# Reading an antibody interface, swap by swap

A glutamate projects from a helix of our target, a bacterial DUF3253 domain-containing protein, and offers its negative charge to an antibody Fv. Around it lie a small nonpolar patch, further acidic residues and a loop of mixed charge.

Target sequence: MTDPHAISATIDALLAERASGKTICPSEVARKLGGEAWRDLMQPVRDVAAERSDAGELEVTHRGEKVDPRNPGGPIRLGRPGGV

Starting binder: VH: EVQLVQSGAEVKKPGASVKVSCKASGYTFTNYRYHWVRQAPGQGLEWIGYISPYLGTITYARKFQGRVTMTADTSTSTVYMELSSLRSEDTAVYYCARTLSRRPQALPYWGQGTLVTVSS VL: DVQVTQSPSSLSASVGDRVTITCRSSQSLLFSGGENRLSWYLHKPGKAPQLLIYEASNRASGVPDRFSGSGSGTDFTLTISSLQPEDFATYYCQQSYSAEGTFGQGTKVEIK

Every structure and outcome here is computed, and none is measured. Binder residues are marked heavy or light, and numbering runs sequentially along each chain.

At the outset, heavy CDR-H1 and CDR-H2 gather around that glutamate, target Glu51, while light CDR-L1 lies along target Lys66, Val67 and Asp68. Each candidate is built on and compared with the template, our best design so far.

## Light Y97S

Does light Y97S weaken or strengthen the binder's grip?

Prediction: Neither; the grip is essentially unchanged.

In CDR-L3, light Tyr97 rests against target Lys66 and hydrogen-bonds to it through its own backbone. Serine keeps neither contact. New contacts from heavy Thr57 may compensate, although other heavy-chain hydrogen bonds disappear. We keep tyrosine.

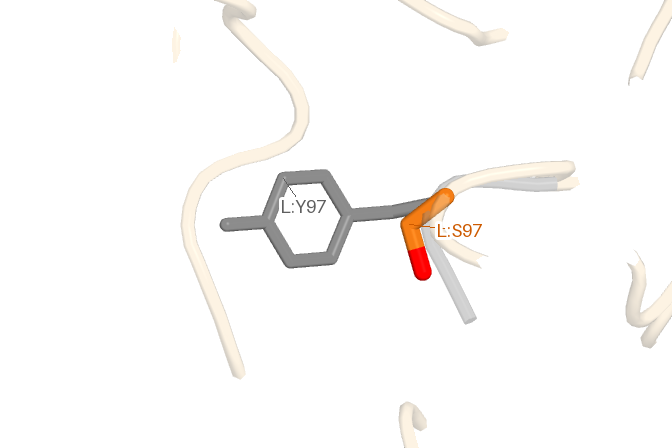
Light Y97S, with the old binder laid onto the new pose, shows the old side chain in gray and the new in orange; target residues, blue in other close-ups, are too distant to draw. Here and below, any dashes link polar atoms that lie close in one sampled model; only those that persist from model to model count as bonds in the text.

## Heavy R103P

Does heavy R103P make this a weaker binder?

Prediction: No, binding is about the same.

Heavy Arg103 in CDR-H3 forms a salt bridge with target Asp68 and leans on target Arg70. Proline gives up both, suggesting that they add little net benefit in this pose. The template stands.

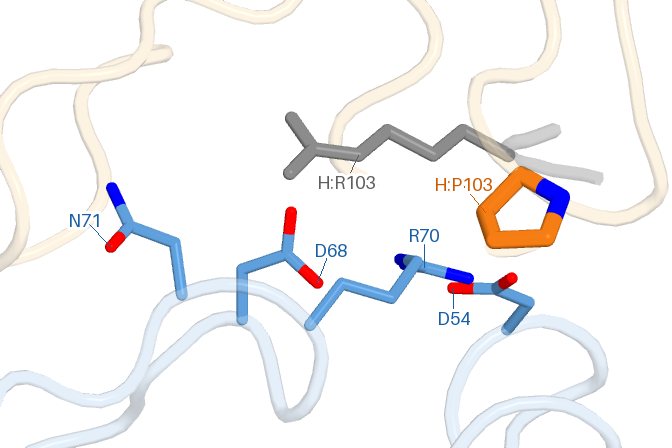
Heavy R103P is shown with target Asp54, Asp68, Arg70 and Asn71.

## Heavy Y50F/R103N

Is heavy Y50F/R103N an upgrade?

Prediction: No, more of a sidegrade.

Without its hydroxyl, heavy residue 50 in CDR-H2 loses its hydrogen bonds to the backbone of target Asp54 and Ala55, though it still touches the latter. Heavy Asn103 trades the salt bridge for a hydrogen bond to target Arg70. The swaps may each be neutral or may cancel; neither is kept.

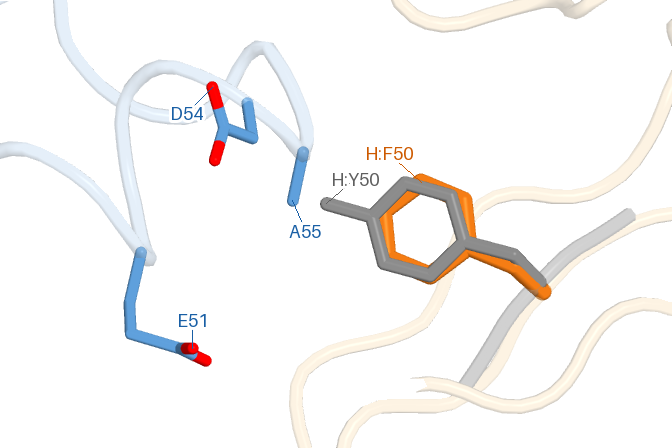
Heavy Y50F is shown with target Glu51, Asp54 and Ala55.

## Light S32D

In what direction, if any, does light S32D move binding?

Prediction: Downward.

Light Ser32 in CDR-L1 touches target Glu65 and shares a backbone hydrogen bond with target Lys66. With aspartate, no reliable pose emerges. Repulsion from target Glu65 is plausible, but only an inference. We discard the swap.

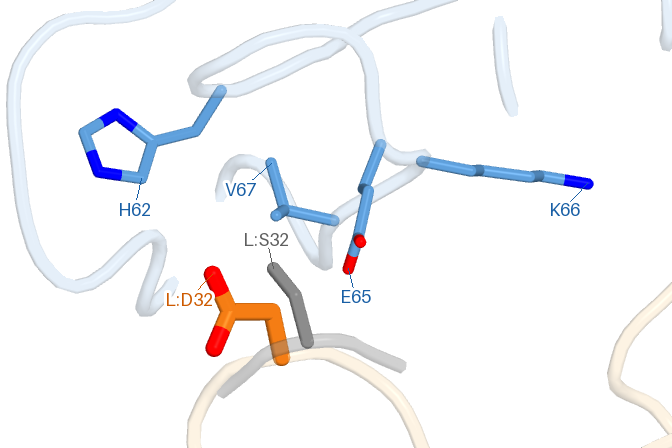
Light S32D is shown with target His62, Glu65, Lys66 and Val67.

## Heavy Y54R

Is binding lower or higher after heavy Y54R?

Prediction: Much higher.

Heavy Tyr54 in CDR-H2 lies against target Pro4 and Glu51. Arginine preserves the proline contact and forms a salt bridge with the glutamate. The pose also shifts: heavy Arg33 leaves the like charge of target Arg70 and pairs with target Glu57, while heavy Tyr50 exchanges its bonds to the target backbone for a hydrogen bond to that same Glu57. Better charge matching across the site probably explains the gain. This candidate becomes the template.

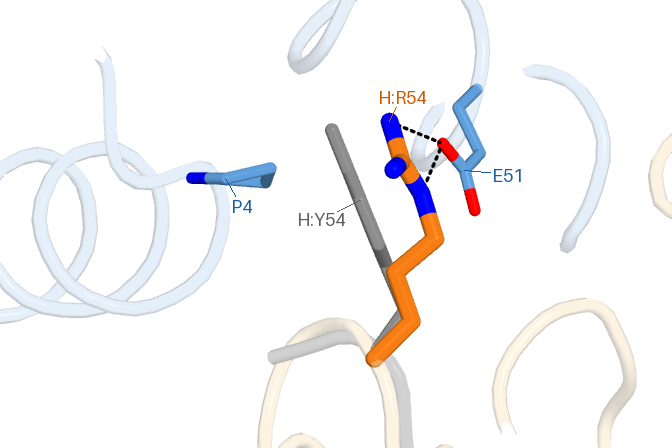
Heavy Y54R is shown with target Pro4 and Glu51, the old binder laid onto the new pose.

## Heavy Q105R

Does heavy Q105R loosen or tighten the grip?

Prediction: Neither, to any real extent.

Heavy Gln105 in CDR-H3 touches target Ala55. Arginine finds no lasting partner, while heavy Pro104 settles against target Asp54. Extra positive charge alone seems insufficient, and glutamine stays.

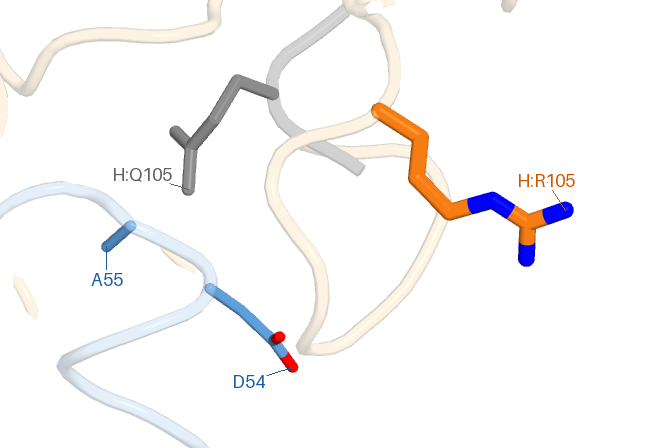
Heavy Q105R is shown with target Asp54 and Ala55.

## Light S32V

Does light S32V make this a weaker binder?

Prediction: No, a stronger one.

In the shifted pose, light Ser32 only grazes the target loop. Valine fits against target Lys66, Val67 and Asp68, its branched, nonpolar side chain probably filling space that serine leaves open. Even charged residues offer carbon atoms for packing. Valine joins the template.

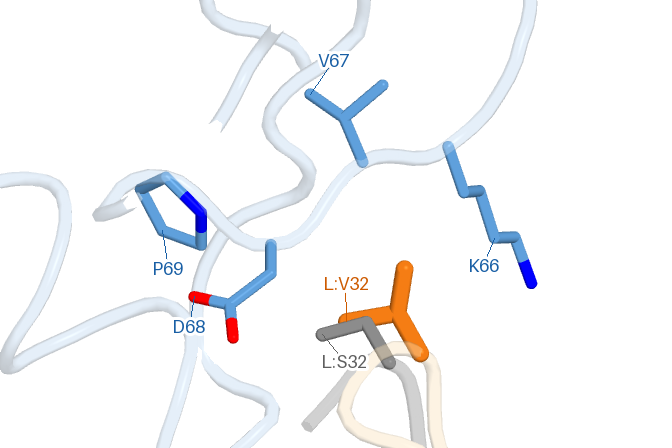
Light S32V is shown with target Lys66, Val67, Asp68 and Pro69.

## Heavy G56E/R103H

Is heavy G56E/R103H an upgrade?

Prediction: No, a large downgrade.

Heavy Gly56 in CDR-H2 brushes target His5, and heavy Arg103 now forms a salt bridge with target Asp54. The candidate cannot be placed with confidence. Glutamate might strain the loop, or histidine might forfeit the bridge, but we cannot apportion the blame. Both are dropped.

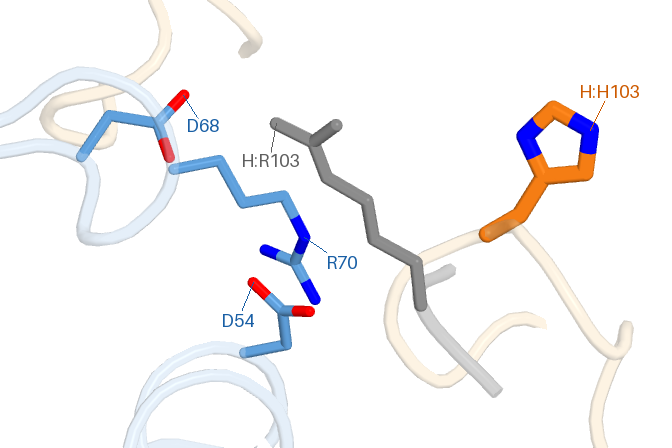
Heavy R103H is shown with target Asp54, Asp68 and Arg70, the candidate laid onto the earlier pose.

## Heavy L55I

Which way, if any, does heavy L55I move binding?

Prediction: Downward.

Heavy Leu55 in CDR-H2 nestles among target Pro4, Val48, Glu51 and Arg52. Isoleucine branches closer to the backbone and no longer reaches target Val48. As the two are isomers, shape appears to matter here. Leucine stays.

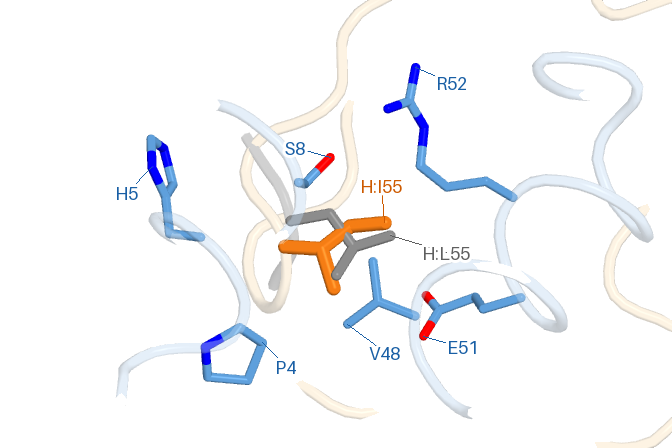
Heavy L55I is shown with target Pro4, Val48, Glu51 and Arg52 among its neighbors.

## Heavy L55Y

Is binding lower or higher after heavy L55Y?

Prediction: Lower.

Tyrosine retains leucine's partners and adds hydrogen bonds to target Ser8 and Glu51, so the contacts do not explain the loss. Perhaps a bulky, polar-tipped ring suits this patch less well. We keep leucine.

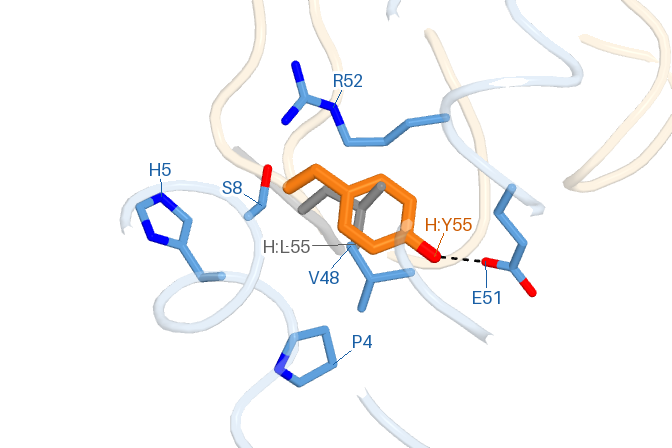
Heavy L55Y is shown with target Pro4, His5, Ser8, Val48, Glu51 and Arg52.

## Heavy T57Y

Does heavy T57Y weaken or strengthen the grip?

Prediction: It weakens it greatly.

Heavy Thr57 in CDR-H2 sits against target Arg52 and hydrogen-bonds to target Glu57. Tyrosine yields no trustworthy pose. Its ring may crowd the site and carry the hydroxyl past its partner. Threonine remains.

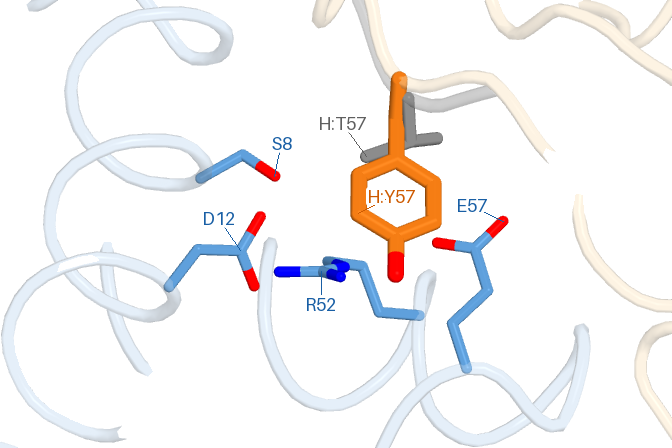
Heavy T57Y is shown with target Ser8, Asp12, Arg52 and Glu57, the candidate laid onto the earlier pose.

## Light G33S

Does light G33S make this a weaker binder?

Prediction: No, binding is essentially unchanged.

At this CDR-L1 position, glycine and serine alike merely skim target Asp68, and the added hydroxyl finds no bond to the target. The template stands.

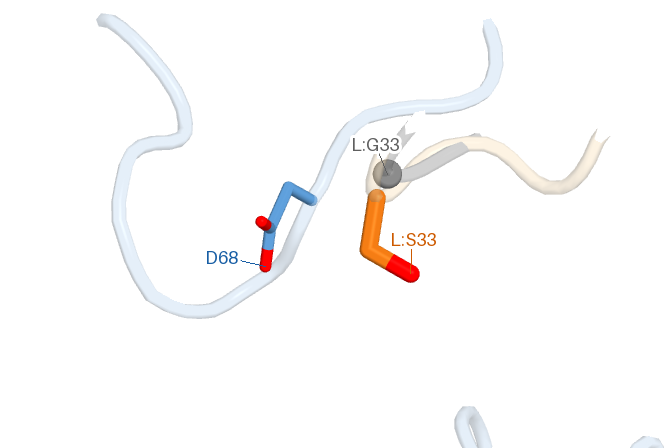
Light G33S is shown with target Asp68.

## Heavy N31D

Is heavy N31D an upgrade?

Prediction: No, a sidegrade.

Neither asparagine nor aspartate steadily engages the target from this CDR-H1 position, which probably explains why the charge is tolerated. Heavy Arg102 loses its packing against target Glu51 at no evident cost. We keep asparagine.

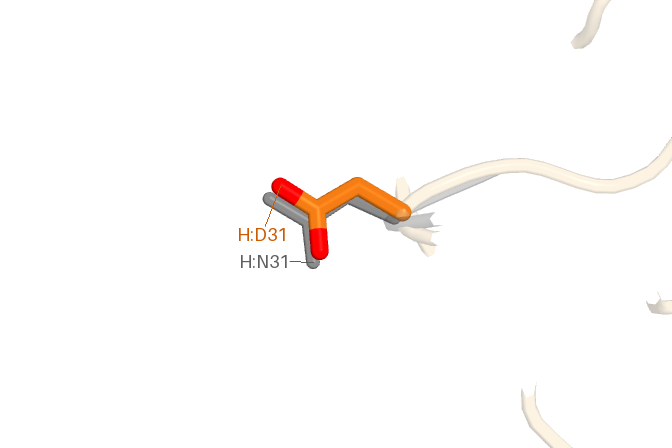
Heavy N31D is shown with no target residue near enough to draw.

## Light R37Q

In what direction, if any, does light R37Q move binding?

Prediction: Downward.

Light Arg37 in CDR-L1 hydrogen-bonds to the backbone of target Asp54. The shorter, neutral glutamine apparently cannot reach, and light Phe31 also loses touch with target Ser53. Arginine stays.

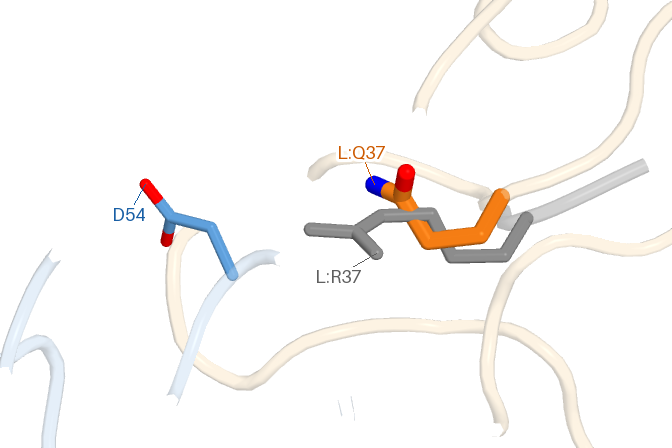
Light R37Q is shown with target Asp54.

## Heavy Y50L

Is binding lower or higher after heavy Y50L?

Prediction: Lower.

Heavy Tyr50 both presses against target Glu57 and hydrogen-bonds to it, whereas leucine scarcely reaches it. Phenylalanine's earlier tolerance comes from a different pose and a paired swap, so we cannot tell whether ring or hydroxyl matters more. We retain tyrosine.

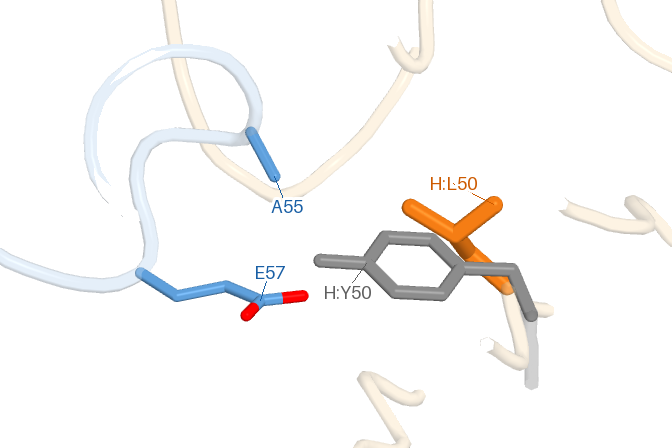
Heavy Y50L is shown with target Ala55 and Glu57.

## Light V32Y

Does light V32Y loosen or tighten the grip?

Prediction: Neither; it holds about level.

Tyrosine keeps valine's loop contacts, reaches target Pro69 and hydrogen-bonds to target Ser53 and Asp54. Meanwhile, heavy Arg33 and Arg102 lose packing. Those losses, or the cost of stripping water from polar groups, may offset the gains. Valine stays.

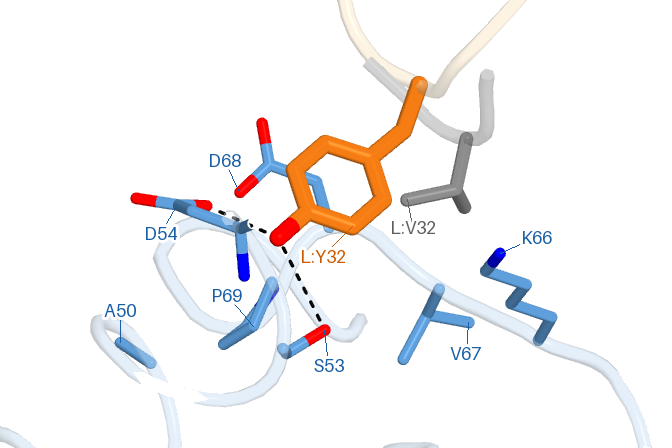
Light V32Y is shown with target residues including Ser53, Asp54 and Lys66 through Pro69.

## Heavy P104I/light G33S

Does heavy P104I/light G33S make this a weaker binder?

Prediction: No, a stronger one.

Neither proline nor isoleucine at heavy position 104 steadily touches the target, but light Ser33 now rests against target Asp68, and heavy Thr57 against target Glu57. Heavy Arg103 escapes the like charge of target Arg70 while losing its salt bridge with target Asp54.

Since light G33S alone changes little, the gain seems to need heavy P104I, by itself or in partnership. Removing proline may let CDR-H3 settle differently. Both swaps enter the template.

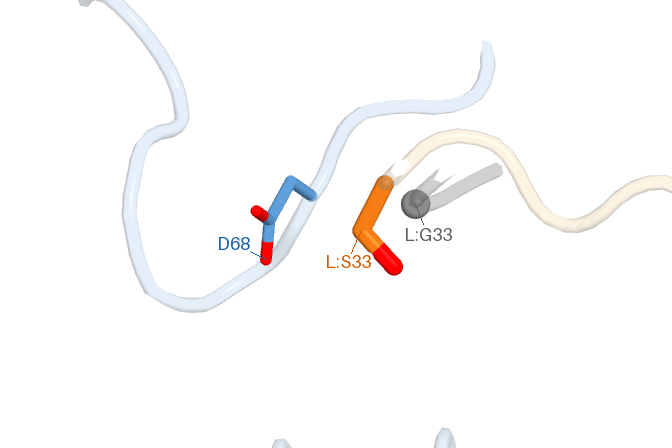
Light G33S, from the paired swap, is shown with target Asp68.

## What does this target want from a binder?

The best design carries heavy Y54R/P104I and light S32V/G33S. It has a confidently modelled interface and is predicted to bind far better than the starting Fv.

Final binder: VH: EVQLVQSGAEVKKPGASVKVSCKASGYTFTNYRYHWVRQAPGQGLEWIGYISPRLGTITYARKFQGRVTMTADTSTSTVYMELSSLRSEDTAVYYCARTLSRRIQALPYWGQGTLVTVSS VL: DVQVTQSPSSLSASVGDRVTITCRSSQSLLFVSGENRLSWYLHKPGKAPQLLIYEASNRASGVPDRFSGSGSGTDFTLTISSLQPEDFATYYCQQSYSAEGTFGQGTKVEIK

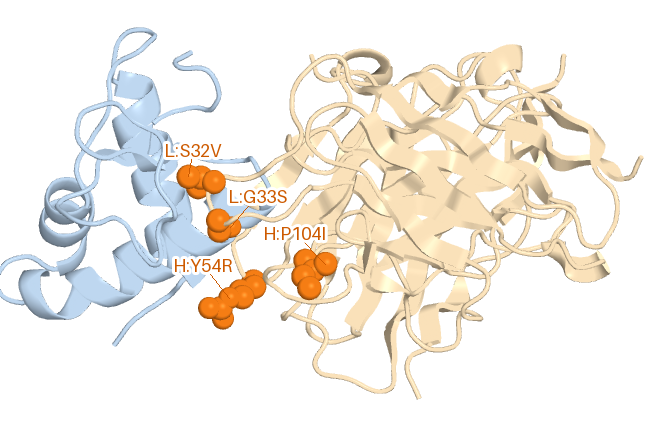
The final complex shows the target in pale blue and the binder in pale orange, with side chains that differ from the start as orange spheres.

The predictions favor positive charges placed where acids can meet them: heavy Arg54 and Arg102 at target Glu51, and heavy Arg33 at target Glu57. They favor hydrogen bonds from heavy Tyr50 and compact heavy Thr57 to target Glu57, and the long reach of light Arg37 to the backbone of target Asp54.

For packing, they prefer leucine at heavy position 55, against target Pro4 and Val48, and valine at light position 32, along the target loop, where tyrosine does about as well. Heavy Ile104 and light Ser33 are supported as a pair.

They discourage isoleucine or tyrosine at heavy 55, a large ring at heavy 57, leucine at heavy 50, glutamine at light 37, the heavy G56E/R103H combination and, at least in the starting pose, aspartate at light 32. Predicted binding here seems to reward matched charge and shape more than a longer list of contacts.